The target, a Fis family transcriptional regulator from Burkholderiaceae, had the sequence: MLLPLPASSAREVSLANHLTFAACKRDGSAHLVNELIRLVYVTFYVQEAGYGETDLIVYSRAEAALERCLGRAESGGVWQIEPQDAGLFEEILRQADRQLERAPCHRLFEARERVERFARSSRQSPLPSLTPED

The starting binder, a 72-residue minibinder, had the sequence: QSTEELVQEFADILIELLKSGDDDVEAVFARHFGDNPNFTPEDAETFKEAYEALKDGRYLDVAEIFEELLDA

This is the structural model for those sequences.
Amino acid sequence: MLLPLPASSAREVSLANHLTFAACKRDGSAHLVNELIRLVYVTFYVQEAGYGETDLIVYSRAEAALERCLGRAESGGVWQIEPQDAGLFEEILRQADRQLERAPCHRLFEARERVERFARSSRQSPLPSLTPED
Amino acid sequence: QSTEELVQEFADILIELLKSGDDDVEAVFARHFGDNPNFTPEDAETFKEAYEALKDGRYLDVAEIFEELLDA
Repeated sequence: MLLPLPASSAREVSLANHLTFAACKRDGSAHLVNELIRLVYVTFYVQEAGYGETDLIVYSRAEAALERCLGRAESGGVWQIEPQDAGLFEEILRQADRQLERAPCHRLFEARERVERFARSSRQSPLPSLTPED
Repeated sequence: QSTEELVQEFADILIELLKSGDDDVEAVFARHFGDNPNFTPEDAETFKEAYEALKDGRYLDVAEIFEELLDA
């Protein structure tokens, strides 16, 4: 638990993350977009625990992009991340890859548990506010 | 076949190859897709490229190759 995941396990998770985003760039689904949402929040929580250096604005903009995606899909559109937002998710994916290689397993599991608790107990964003008056 | 199912199958094949060290990519590809008329020998070659990228840890390249399969 104090060690990172075995390299083979980390690779499997990284592969799944990248394929999920690739699908969401083209023709996703409610499930795949939800998995992408989970990825963003897990990556943020692991970074908050001390493992990562991605600017908070990247997470915030990715969240906003996902909210727009959900709005379009619910209005009869496709489950697709817009091309202009792809760079945000690519940066988060690279951060997640580093976390899977370097962060102790228990930090990864704690982050996943925090996402599950957030999903059950609140509809608020887990991200801190970016406004000055917080 | 849904995009969600394609994600899962593509991942499963690559993971199977990686764990087994099997270099008969065409045989593994055929086992998963069988006689599916939507998949061609050209698709099998694209899949070989994805496997080589995955072995190198080049996940963005794997994703780009997968996107090409989705576009077909």

The site was a largely helical surface of the target, with hydrophobic L15, L19 and A22 in the middle, R11 and E12 at one end, and K25, R26, D27 and S29 toward the other. The binder met it mainly with helices 1 and 4, plus one contact from helix 3. All structures and binding effects described here were computed, and none was measured.

The first design changed L to Y at binder positions 18 and 54. L18, in helix 1, had rested against target R11, and L54, in helix 3, against target L15. Our model suggested that the pair enhanced recognition, and this design became the current lead. The tyrosines kept both contacts, and Y54 added a backbone hydrogen bond to R11. Binder V7, A11 and L60 also reached target L19, L15 and R94, respectively, although Y59 lost R11. The larger rings may have seated the binder more snugly, but neither could be credited alone.

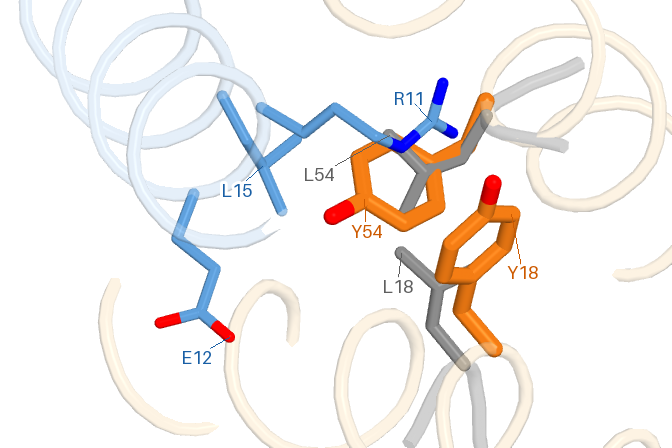
L to Y at binder positions 18 and 54, near target R11, E12 and L15, with old side chains gray, new ones orange and target residues blue. Only one of the repeated predictions is pictured each time, with dashes for its possible hydrogen bonds; a bond that most other predictions lack is treated as absent in the text.

The next design, built on the two tyrosines, changed L to H at position 14 and L to S at position 60. Binder L14 had touched target L15, while L60, in helix 4, had lain against target H18, E90 and R94. The predicted result was parity with the current lead, which was retained. H14 still met L15, but S60 only grazed H18. Binder Y59 and V62 gained contact with L15 as A11 and I15 lost it, so the packing seemed to have been redistributed.

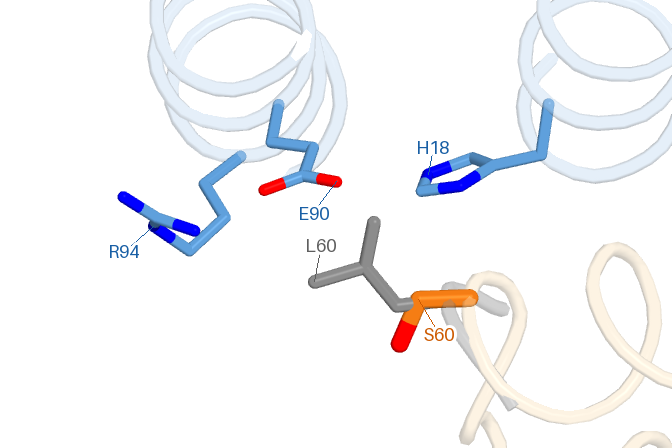
L to S at binder position 60, with target H18, E90 and R94.

Three mutations in helix 4 followed: Y to D at position 59, L to I at 60 and A to G at 63. All three original residues had touched target H18, with Y59 also covering S14 and D97, and L60 reaching E90 and R94. The mutations rendered the binder far less sticky in the prediction, and no reliable bound arrangement emerged. Aspartate may have replaced a broad aromatic surface with a charge repelled by D97, and glycine may have loosened the helix.

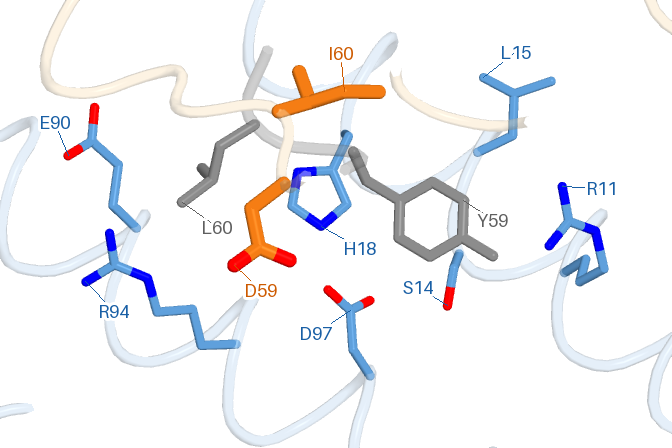
Y to D at binder position 59 and L to I at 60, laid onto the lead's pose, with target R11, S14, L15, H18, E90, R94 and D97.

Another design changed K to P at position 55, in helix 3, and G to I at position 57, in the following loop. Both residues had only brushed target R11. The computed outcome for binding was a steep decline, with no dependable placement on the target. Such faint contacts could hardly explain it. More likely the binder's own shape suffered, since proline disrupts helices and loop glycines often adopt angles that isoleucine cannot.

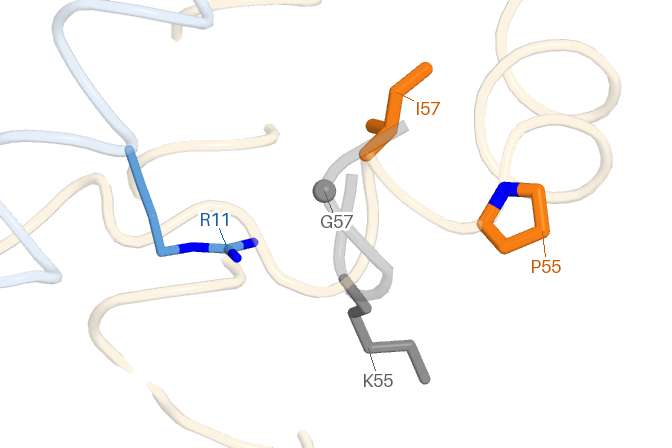
K to P at binder position 55 and G to I at 57, laid onto the lead's pose, with target R11.

Next came E to N at position 4, F to Q at 66 and E to L at 67. Binder E4 had hydrogen-bonded to target S29 and touched H31 and L32. F66 had covered target L19 and A22, and E67 had touched A22 and formed a salt bridge with K25. Our model suggested that these mutations severely hindered recognition, leaving the binding geometry uncertain. Losing both an aromatic cover for a hydrophobic patch and a charge partner for K25 was a plausible cause.

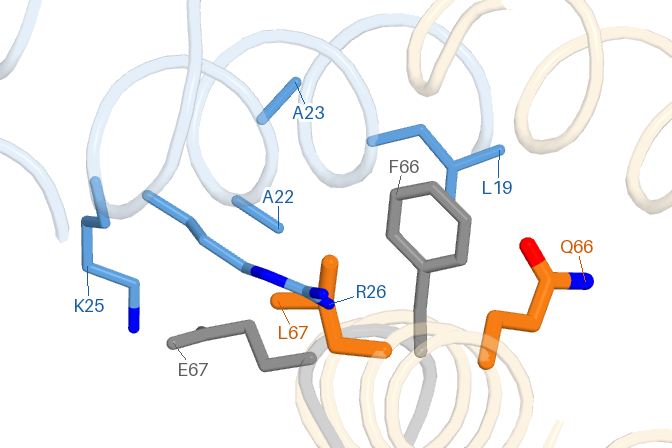
F to Q at binder position 66 and E to L at 67, with target L19, A22, A23, K25 and R26.

A further design changed K to N at position 19, Y to Q at 54 and L to Q at 70. Binder K19 had formed a salt bridge with target E12, Y54 had engaged R11 and L15, and L70 had leaned on R26. When binding was computed, the result was a large loss relative to the current lead, and the complex could not be modelled with confidence. Glutamine probably made a poor partner for L15, though the other two mutations could have contributed.

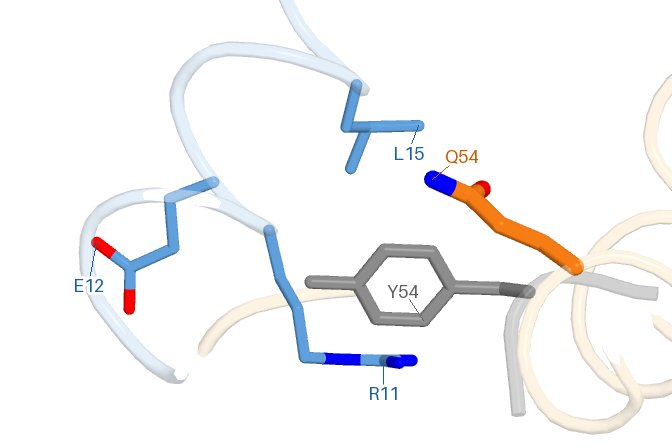
Y to Q at binder position 54, laid onto the lead's pose, with target R11, E12 and L15.

E to N at position 4 then returned, alongside L to Q at position 60. The old residues had met target S29, H31 and L32, and target H18, E90 and R94, respectively. The modelled binder was about as sticky as the current lead, which stayed in place. N4 preserved the hydrogen bond and the packing on H31 and L32, while Q60 touched only E90. Position 4 apparently needed no charge, which pointed to positions 66 and 67 in the earlier decline.

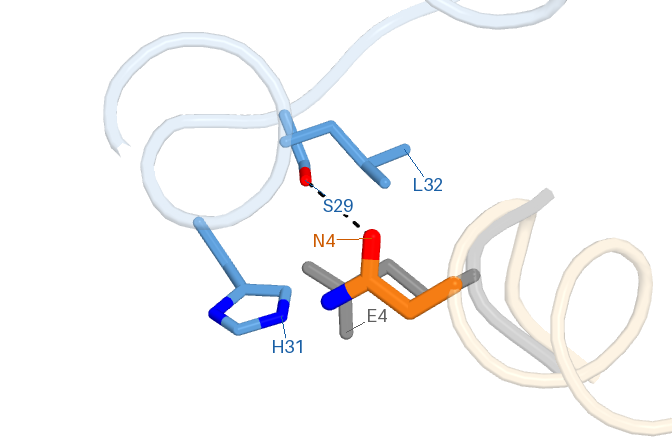
E to N at binder position 4, with target S29, H31 and L32.

The binder was next changed from F to P at position 10, Y to L at 54 and D to P at 71. F10 had packed against target L19, Y54 had met R11 and L15, and D71 had paired with R26. The predicted outcome was a sharp decline, without a credible docked structure. Leucine at 54 had been compatible with the starting complex, so suspicion fell on the prolines, especially the one in the middle of helix 1.

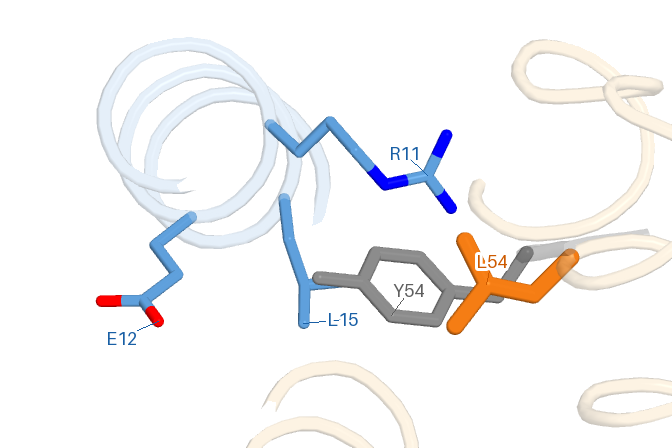
Y to L at binder position 54, laid onto the lead's pose, with target R11, E12 and L15.

Another design combined F to W at position 10, L to A at 60 and L to S at 70. These residues had touched target L19, the H18, E90 and R94 group, and R26, respectively. Our model suggested little effect on recognition, and the lead was kept. W10 made no lasting contact, A60 formed a backbone hydrogen bond to H18, and S70 scarcely reached R26. Binder T3 and E4 lost their hydrogen bonds, but new contacts from K55 and Y59 to target R11 may have compensated.

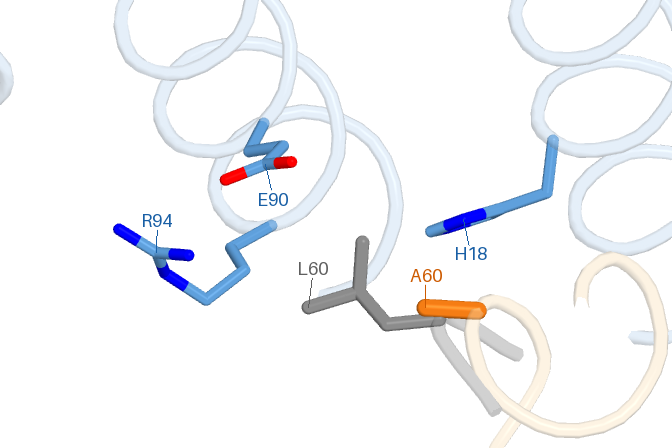
L to A at binder position 60, with target H18, E90 and R94.

F to W at position 10 was also paired with L to R at position 60, again replacing the partners of target L19 and of H18, E90 and R94. Computed binding was on a par with the current lead, so neither mutation was adopted. This time W10 packed on L19, and R60 formed a salt bridge with E90. An exposed ion pair competes with water, which may be why it brought no net gain.

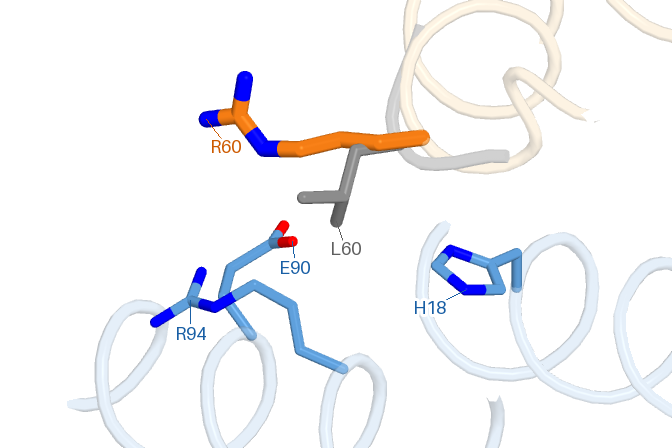
L to R at binder position 60, with target H18, E90 and R94.

The following design changed Y to K at position 18, K to S at 55 and L to E at 60. Binder Y18 had packed on target R11, K55 had skimmed it, and L60 had touched H18, E90 and R94. These mutations left predicted stickiness essentially unchanged and were not carried forward. K18 put a positive charge near R11, S55 made no steady contact, and E60 paired with R94. Attraction and repulsion may have cancelled, though position 60 had now accepted either charge without evident benefit.

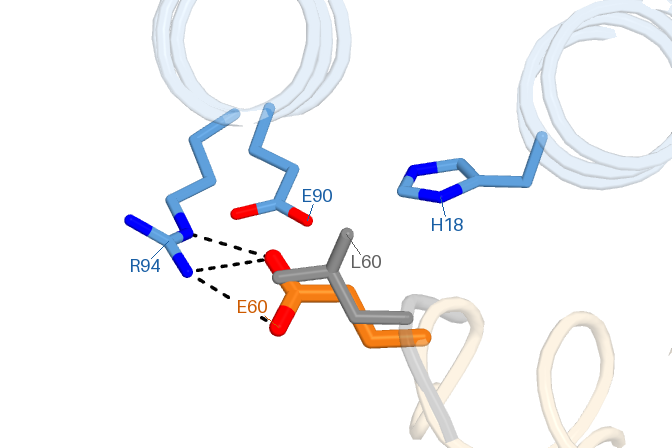
L to E at binder position 60, with target H18, E90 and R94.

Two mutations came next, A to M at position 11 and Y to E at 54. Both old residues had packed on target L15, and Y54 had also made its backbone hydrogen bond to R11. The modelled outcome for binding was a large decline. M11 touched target L15, A16 and L19, while E54 kept the hydrogen bond but lost L15, as did binder I15. Methionine may have wedged the surfaces apart, or glutamate may have been too polar beside L15. The added contacts did not amount to a better fit.

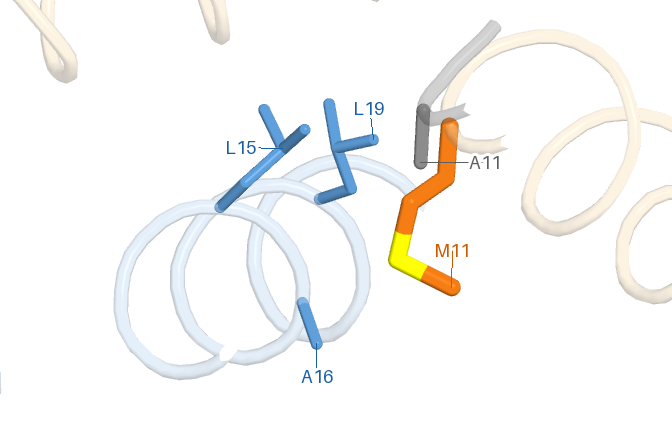
A to M at binder position 11, with target L15, A16 and L19.

In helix 1, F to L at position 10 was then combined with K to Q at 19. Binder F10 had rested on target L19, and binder K19 had paired with E12. Our model suggested that recognition was about the same, and the lead stood. L10 had no persistent contact, while Q19 hydrogen-bonded to E12. A neutral donor seemed able to stand in for the salt bridge, and packing from position 10 appeared dispensable.

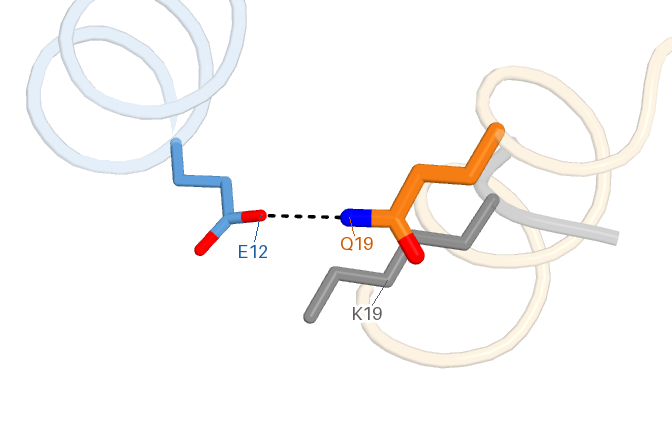
K to Q at binder position 19, with target E12.

Another design changed E to D at position 4 and I to M at 15. Binder E4 had engaged target S29, H31 and L32, and I15 had touched target E12 and L15. The binding prediction showed parity with the current lead, which remained. D4 kept all three partners, while M15 retained only E12. Like asparagine, aspartate suggested that a shorter hydrogen-bonding side chain sufficed at position 4.

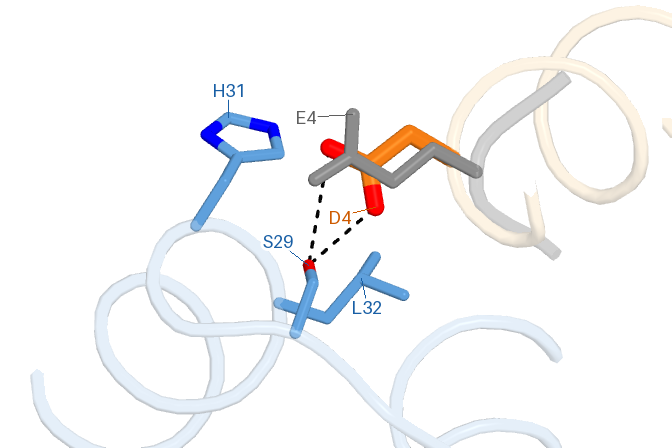
E to D at binder position 4, with target S29, H31 and L32.

I to L at position 15 was tried with E to Q at 67. The isoleucine had touched target E12 and L15, and the glutamate had met A22 and paired with K25. The pair rendered the binder less sticky in the model and was set aside. The new leucine kept only target L15. Q67 hydrogen-bonded to R26 and the backbone of A22, but the salt bridge was gone. Near two basic target residues, the lost negative charge was a likely cost, though helix 1 also shed contacts with D27, H31 and L19.

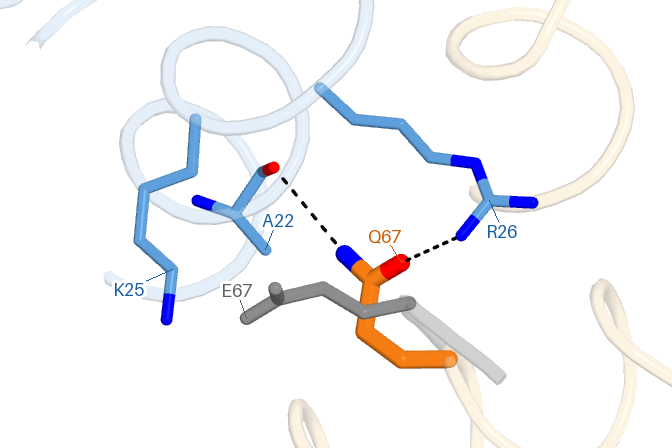
E to Q at binder position 67, with target A22, K25 and R26.

A design then changed A to G at position 11, L to A at 60 and D to W at 71. Binder A11 had touched target L15, L60 had met H18, E90 and R94, and D71 had formed a salt bridge with R26. The predicted outcome for binding was an improvement, and this design became the current lead. W71 lay against R26 and D27, while G11 and A60 barely reached the target. Binder T3 gained a hydrogen bond to D27, Y59 regained R11 and V62 met L15, although L70 lost R26. Tryptophan can stack on arginine, and glycine may have allowed a closer approach, but no mutation was tested alone.

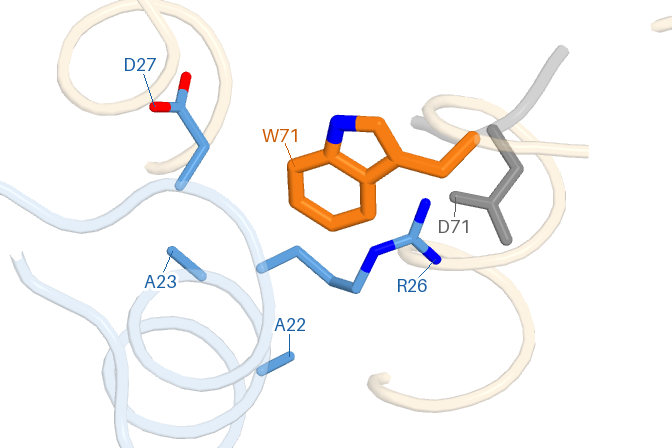
D to W at binder position 71, with target A22, A23, R26 and D27.

That design was the best overall, with a confidently modelled interface and better predicted binding than the start. It carried G11, Y18, Y54, A60 and W71, and its sequence was: QSTEELVQEFGDILIELYKSGDDDVEAVFARHFGDNPNFTPEDAETFKEAYEAYKDGRYADVAEIFEELLWA

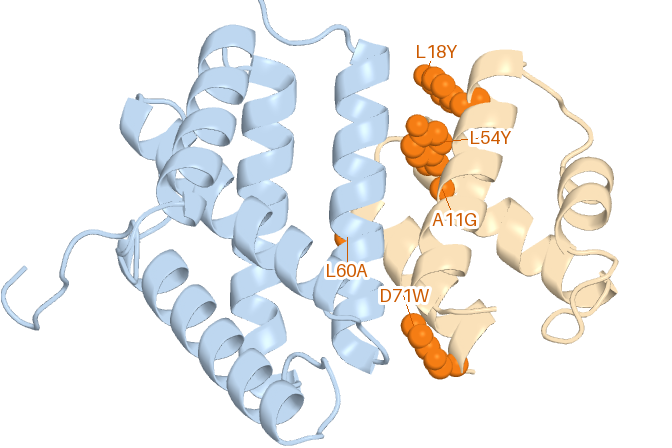
The final complex, with the target pale blue, the binder pale orange and the side chains that differ from the start as orange spheres.

Taken together, the predictions favored hydrophobic coverage of the target's L15, H18, L19 and A22, supplied by binder L14, I15, Y54, Y59, V62, A63 and F66, among others. They favored a small residue at binder position 11, an acid at 67 facing target K25, and tryptophan at 71 against R26 and D27. Hydrogen-bonding side chains sufficed at position 4 for target S29 and at 19 for E12. Tyrosine at 18 accompanied a gain but was replaceable, position 10 accepted other large hydrophobic residues, and position 60 tolerated small, polar and charged ones. The predictions disfavored designs with helical prolines, loss of the loop glycine at 57, bulk at 11, or acidic or amide side chains in place of the aromatic rings at 54, 59 and 66. Because every mutation came with others, these preferences remained inferences from combinations.